Minibinder variants against an Ancylostoma peptidase A1 domain

The target was a peptidase A1 domain-containing protein from Ancylostoma, possibly a single domain of it, with this sequence: MNGVRAAITGAGNVYGGEITYGGRDMQHCDHLIVYHNITLATYWQFKIHNFTSGDFSATSVLWVAMSDTVSPFIGAPVAIAEAIAKQFDANYNAEDDKYYINCNAKPTFVFGIGLDKYTIDPVNLVIEIREGECILALSGYHAPYWGPNWVFGIPFIRQYCNTYDVANKRIGFSKSRQN

The starting design was a 72-residue minibinder: DDDDDDDDFPEEFVRLVLKALEQLKKSGSKNDELMAKVLGYIEKFRNSKDPKEREYYLQQINDTLIEAEAKQ

Here is the predicted structure of the unmutated complex.
């Protein structure tokens, strides 16, 4: 686990700051920030168009994601979450709403956003909840047609520093560095 | 003809869905069942004046496309 979330407002804004997990990780954000326009200012929503994980790949001109600093998982449309789980032999447990996966699995999630690709590495997707017992950091989400289809929770924010640019109504992503 | 002062997002959603279907057809995708199902819901949406029915059809379009996307 390692990543940095940052809240940065542009010049002239009333709010700015950083959110750090694990102490000093905020020092490990790359200086190059790639910005994307948001579709709904108060909910940090933005368009994505592609998802790839292993041999599974899907595209849509209709997808909207929301950056969510308190969600512990990546939220995906339920049907896609089930396809991902099948790809990695993960088993859904309805009692706790978790996908159980082999701790040695190496899933990656790759998102197309604008002209860029964003990858979440296995270290941020496979969570050991007890010795030898692991879950995939993925939750199924049944989106209303007018709302976001994807939720970019903590696994994405550990992988990329998120910059919330209120003044320019855009969200920025920069690489989060671990060691 | 006179009920269009309305509901910009539902019609924008439908327009985007139609563009997506057109792109699938051009790519050589053979998904006639998907196309017919989505087009059927679009027609029902456009012929309905009941807000609850209109929302139901829009949701069915969304859910149908998600399932198709998951099968890629």
């Amino acid at each position: 686990m390692n990543g940095v979330r940052a809240a940065i407002t542009g010049a002239g804004n009333v709010y700015g700051g950083e959110i750090t997990y694990g102490g000093r990780d905020m020092q490990h954000c790359d200086h190059l920030i790639v910005y994307h326009n948001i579709t709904l200012a108060t909910y940090w929503q933005f368009k994505i168009h592609n998802f790839t994980s292993g041999d599974f790949s899907a595209t849509s001109v209709l997808w909207v994601a929301m950056s969510d600093t308190v969600s512990p998982f990546i939220g995906a449309p339920v049907a896609i979450a089930e396809a991902i789980a099948k790809q990695f032999d993960a088993n859904y447990n309805a009692e706790d709403d978790k996908y159980y996966i082999n701790c040695n699995a190496k899933p990656t999630f790759v998102f197309g956003i604008g002209l860029d690709k964003y990858t979440i590495d296995p270290v941020n997707l496979v969570i050991e909840i007890r010795e030898g017992e692991c879950i995939l950091a993925l939750s199924g989400y049944h989106a209303p047609y007018w709302g976001p289809n994807w939720v970019f929770g903590i696994p994405f924010i550990r992988q990329y520093c998120n910059t919330y640019d209120v003044a320019n109504k855009r969200i920025g992503f920069s690489k989060s560095r671990q060691n | 003809d006179d009920d269009d002062d309305d509901d910009d997002f539902p019609e924008e959603f439908v327009r985007l869905v139609l563009k997506a279907l057109e792109q699938l057809k051009k790519s050589g995708s053979k998904n006639d069942e998907l196309m017919a199902k989505v087009l059927g819901y679009i027609e029902k949406f456009r012929n309905s004046k009941d807000p609850k029915e209109r929302e139901y059809y829009l949701q069915q379009i969304n859910d149908t496309l998600i399932e198709a996307e998951a099968k890629q």

The site comprised a target loop from H142 to W146, a strand and loop from F56 to W63, and a small nonpolar patch around P77, A79 and I80. At the start, binder residues F9 and F13 in helix 1 and E55, L58 and N62 in helix 3 gathered around target Y145, while the far end of helix 3 reached target W63 and the nonpolar patch. All structures and binding effects here were computed, not measured, and may be mistaken.

The N62V variant was predicted to keep the affinity of the starting design and was not retained. Asparagine and valine at this helix 3 position both lay against target Y145, so a nonpolar side chain of similar size seemed to add nothing.

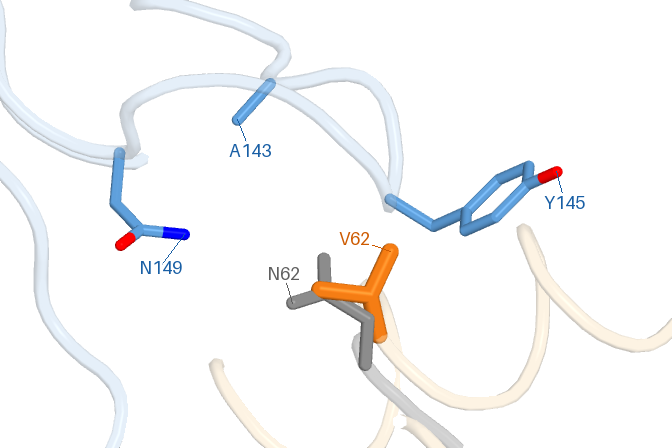
Binder N62V near target A143, Y145 and N149, with the old side chain in gray, the new one in orange and target residues in blue. Each close-up shows one of several predicted models, with close polar atoms joined by dashes; the text counts only contacts that most of the models share.

With N62S, the binder was predicted to grip the target better. Serine kept the contact with target Y145, and no new partner appeared. Being smaller than asparagine or valine, it may have let the ring settle more comfortably against helix 3. This variant became the parent sequence, the base for subsequent replacements.

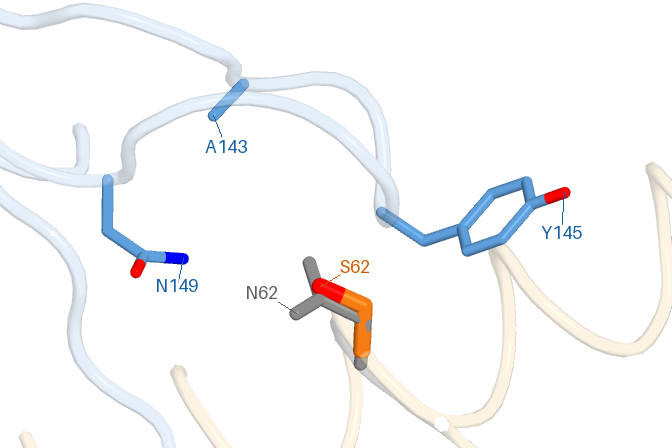
Binder N62S near target A143, Y145 and N149.

With the parent sequence as the baseline, N31A and L58A together sharply lowered predicted affinity. Binder N31, in a loop, had made no lasting target contact, whereas L58 had rested on target Y145. The variant had no reliable bound structure, and the loss could not be assigned to either replacement alone.

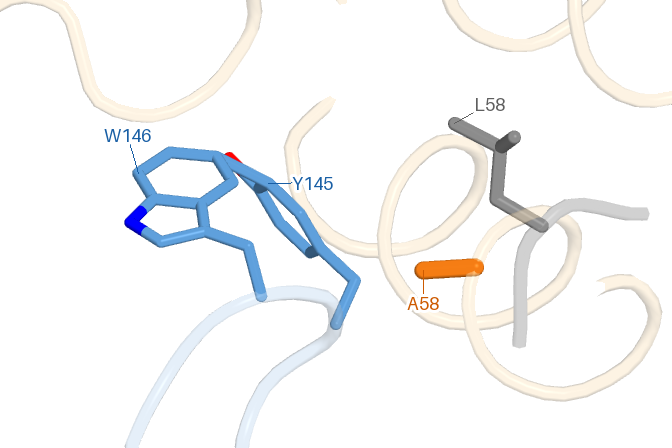
Binder L58A near target Y145 and W146.

The binder carrying L58R fell far short of the parent sequence in modelled binding. A long, positively charged side chain replaced the leucine beside target Y145, and the binder could no longer be placed with confidence. Arginine may have been hard to accommodate among the aromatic rings there.

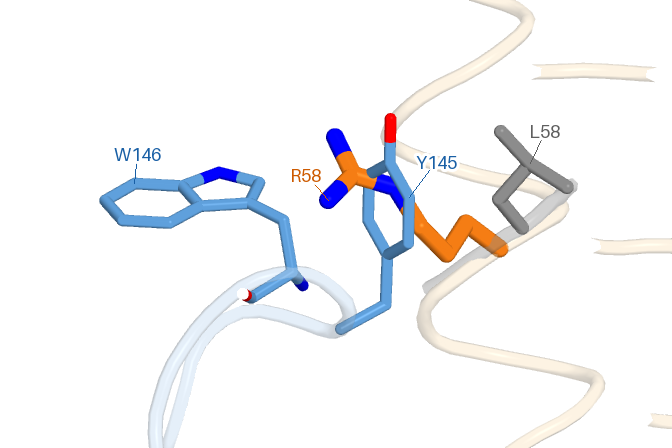
Binder L58R overlaid on the parent's pose, with target Y145 and W146.

Relative to the parent sequence, F13I was expected to bind much worse. Binder F13 had pressed against target Y145 from helix 1, and with isoleucine no dependable complex emerged. Both side chains are hydrophobic, which suggested that the reach or flat face of the ring mattered.

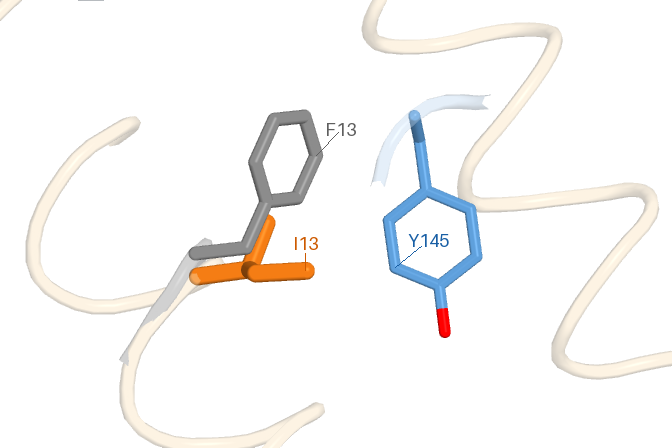
Binder F13I overlaid on the parent's pose, with target Y145.

The L58Y variant was predicted to lose much of the parent's affinity. Tyrosine could in principle stack on target Y145, which the leucine had touched, but the binding arrangement became uncertain. A bulky ring may have crowded this spot.

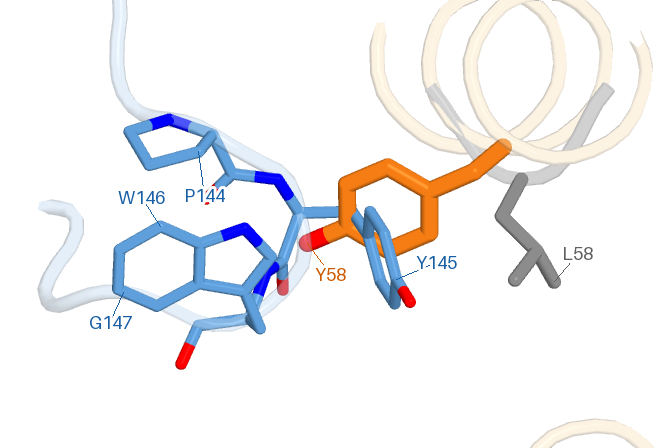
Binder L58Y overlaid on the parent's pose, with target P144, Y145, W146 and G147.

With L16F, the binder's modelled grip was far weaker. Binder L16, in helix 1, had met target L62 in the parent sequence, while the variant found no convincing placement. Phenylalanine preserved the hydrophobic character, so its larger, stiffer shape was the likelier problem.

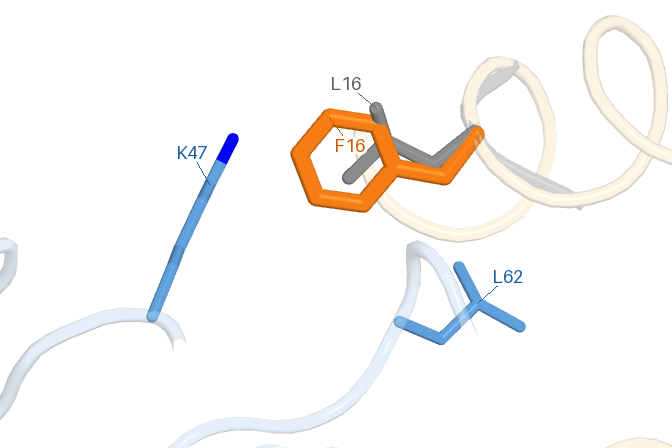
Binder L16F overlaid on the parent's pose, with target K47 and L62.

Against the parent baseline, L58E greatly lowered computed affinity. Glutamate replaced the leucine lying on target Y145, leaving no trustworthy bound structure. One possible cause was the cost of shielding a charge from water next to that ring.

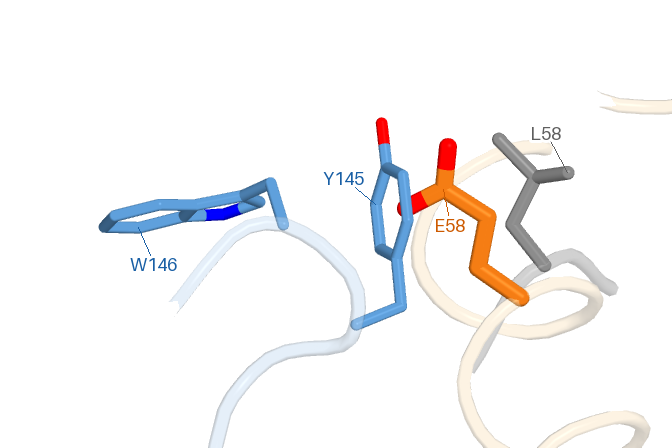
Binder L58E overlaid on the parent's pose, with target Y145 and W146.

The binder carrying L58G outperformed the parent sequence in predicted binding. Glycine only grazed target Y145, but binder F45 in helix 2 now reached that ring, and binder F13 gained contact with target L62. Binder E69 lost its packing against target W63. Removing the side chain may have opened room for the tyrosine to sit among the helices, although the contacts did not explain why alanine, tested only alongside N31A, fared so differently. L58G joined N62S in the parent sequence.

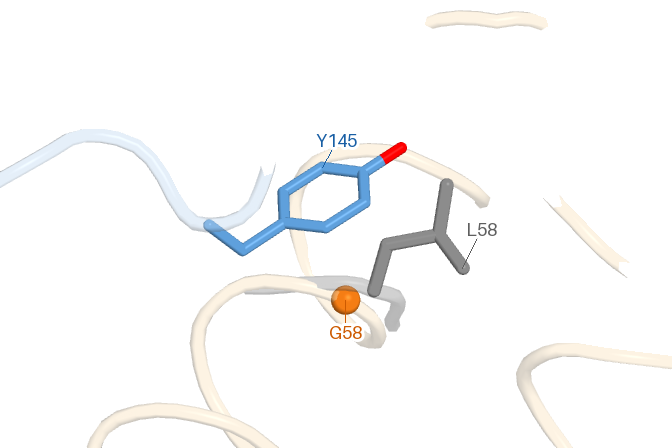
Binder L58G near target Y145.

Relative to this parent sequence, E55A was expected to bind about the same and was not kept. Glutamate at this helix 3 position only brushed target Y145, as did alanine, so its charge appeared to contribute little.

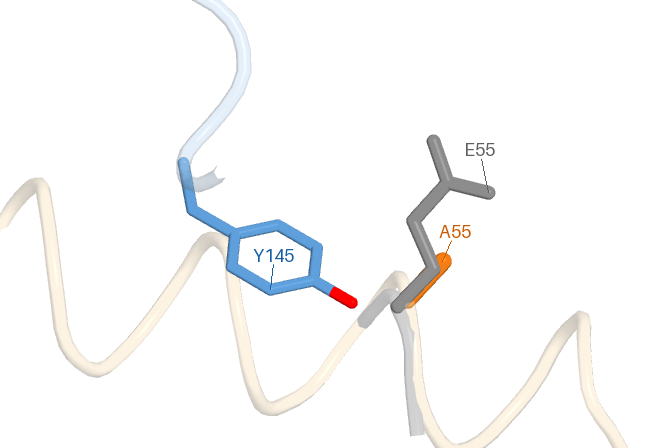
Binder E55A near target Y145.

The D63M variant showed a large loss of predicted affinity. Binder D63, in helix 3, had formed a hydrogen bond with target H142. Methionine is a poor hydrogen-bond partner, which may be why the variant had no well-defined position on the target.

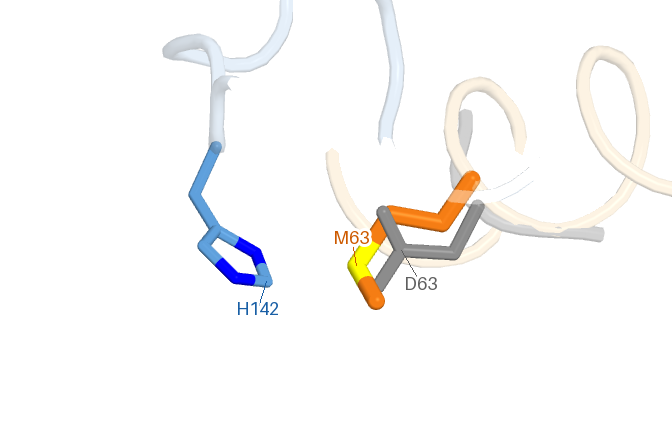
Binder D63M near target H142.

With D63L, the binder was predicted to hold the target far less well. Leucine's side chain could not replace the hydrogen bond to target H142, and the complex was again uncertain. Similar results for flexible and branched nonpolar residues pointed to a need for a short, polar partner for the histidine.

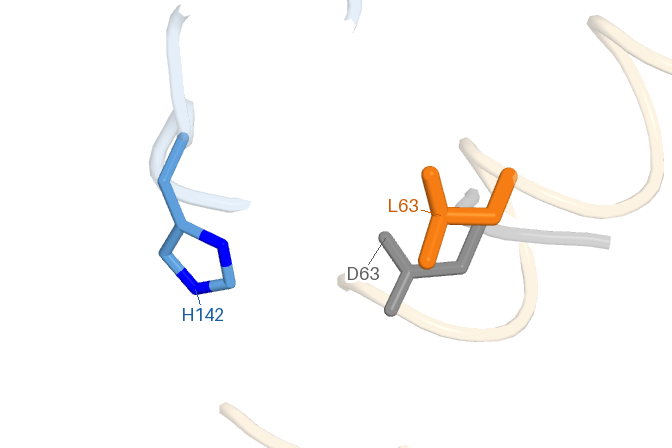
Binder D63L near target H142.

Compared with the parent sequence, A20Q and K37A together raised predicted affinity. In helix 1, A20 had scarcely reached target V61 and L62. Glutamine hydrogen-bonded to the backbone of target T59 and V61 and lay against target S60 and L62, while binder E69 regained its packing against target W63. Binder position 37, in helix 2, made no stable target contact before or after. An amide long enough to reach the target backbone was the plausible source of the gain, but neither replacement was tested alone. Both entered the parent sequence.

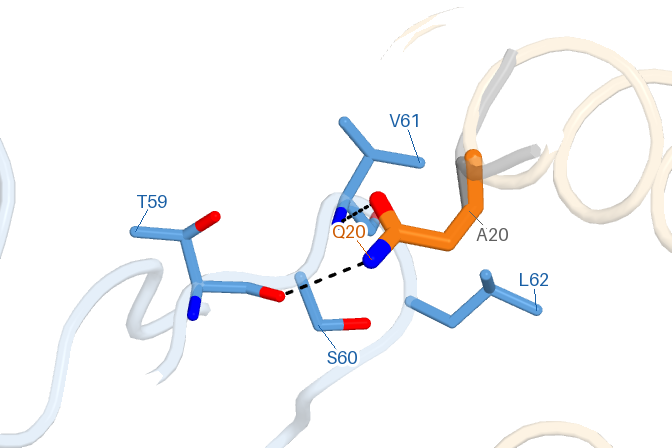
Binder A20Q near target T59, S60, V61 and L62.

The variant combining E69V and A70Q was predicted to lose a great deal of affinity. Near the end of helix 3, E69 had hydrogen-bonded to target S60 and W63; valine gave up those bonds and touched target A58 and W63. Glutamine at position 70 kept alanine's contacts with target A79 and I80 and added F56 and A83, and binder Q20 gained a hydrogen bond to target S60. The added contacts evidently did not compensate. The lost glutamate bonds, a polar amide in a nonpolar patch, or both could have been responsible.

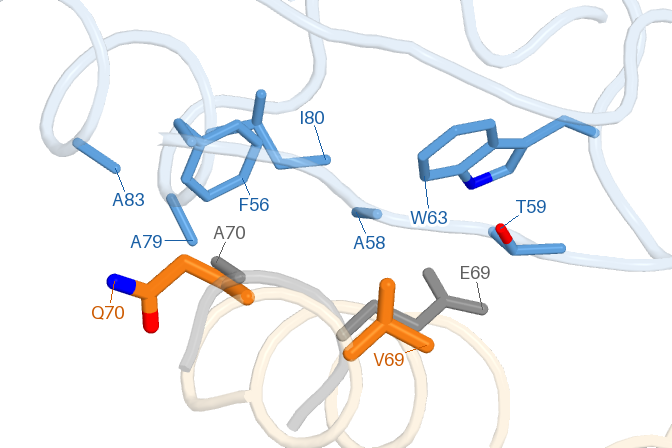
Binder E69V and A70Q near target F56, A58, T59, W63, A79, I80 and A83.

With Q23L, the binder's predicted grip was about the same, and the parent sequence stood. Both residues only skimmed target V61 from helix 1, probably too lightly for added hydrophobicity to matter.

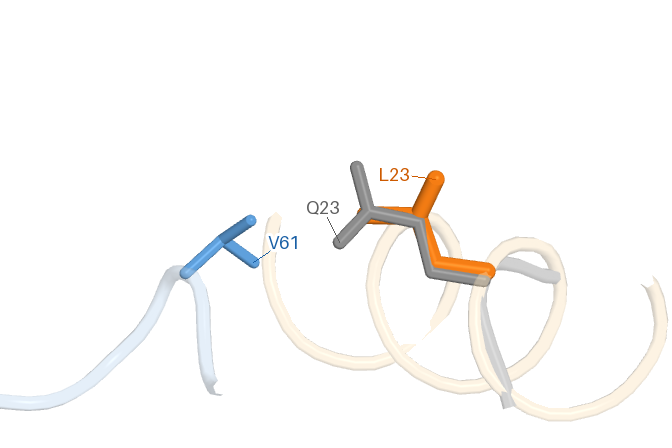
Binder Q23L near target V61.

With the parent sequence as the reference, K19E left computed affinity near baseline and was not adopted. Lysine and glutamate in helix 1 both leaned on target V61, suggesting that this contact used the carbon chain and was indifferent to the charge at its tip.

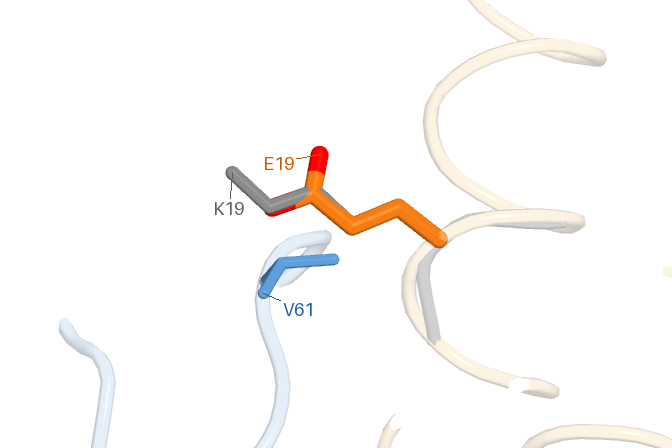
Binder K19E near target V61.

The best design overall carried A20Q, K37A, L58G and N62S. It had a confidently modelled interface and was predicted to bind far better than the starting design. Its sequence was: DDDDDDDDFPEEFVRLVLKQLEQLKKSGSKNDELMAAVLGYIEKFRNSKDPKEREYYGQQISDTLIEAEAKQ

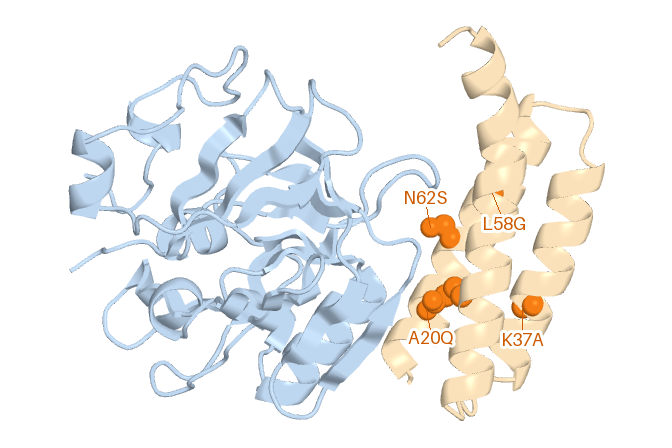
The whole final complex, with the target in pale blue, the binder in pale orange and side chains that differ from the start as orange spheres.

Taken together, the predictions favored a roomy, aromatic-lined seat for target Y145, with binder F9, F13 and F45 around the ring, glycine at position 58 and serine at 62. Polar contacts flanked it, from binder Q59 to the backbone of target A143 and Y145 and from binder D63 to target H142. Across the site, the favored design set binder L16 and L65 against target L62, Q20 along the backbone of target T59 and V61, and E69 within hydrogen-bonding reach of target S60 and W63. Nonpolar binder I66 and A70 covered target P77, A79 and I80.

Binder positions 19, 23 and 55 tolerated the replacements tried. The predictions argued against arginine, glutamate or tyrosine at 58, isoleucine at 13, phenylalanine at 16 and nonpolar residues at 63, and against pairing N31A with L58A or E69V with A70Q.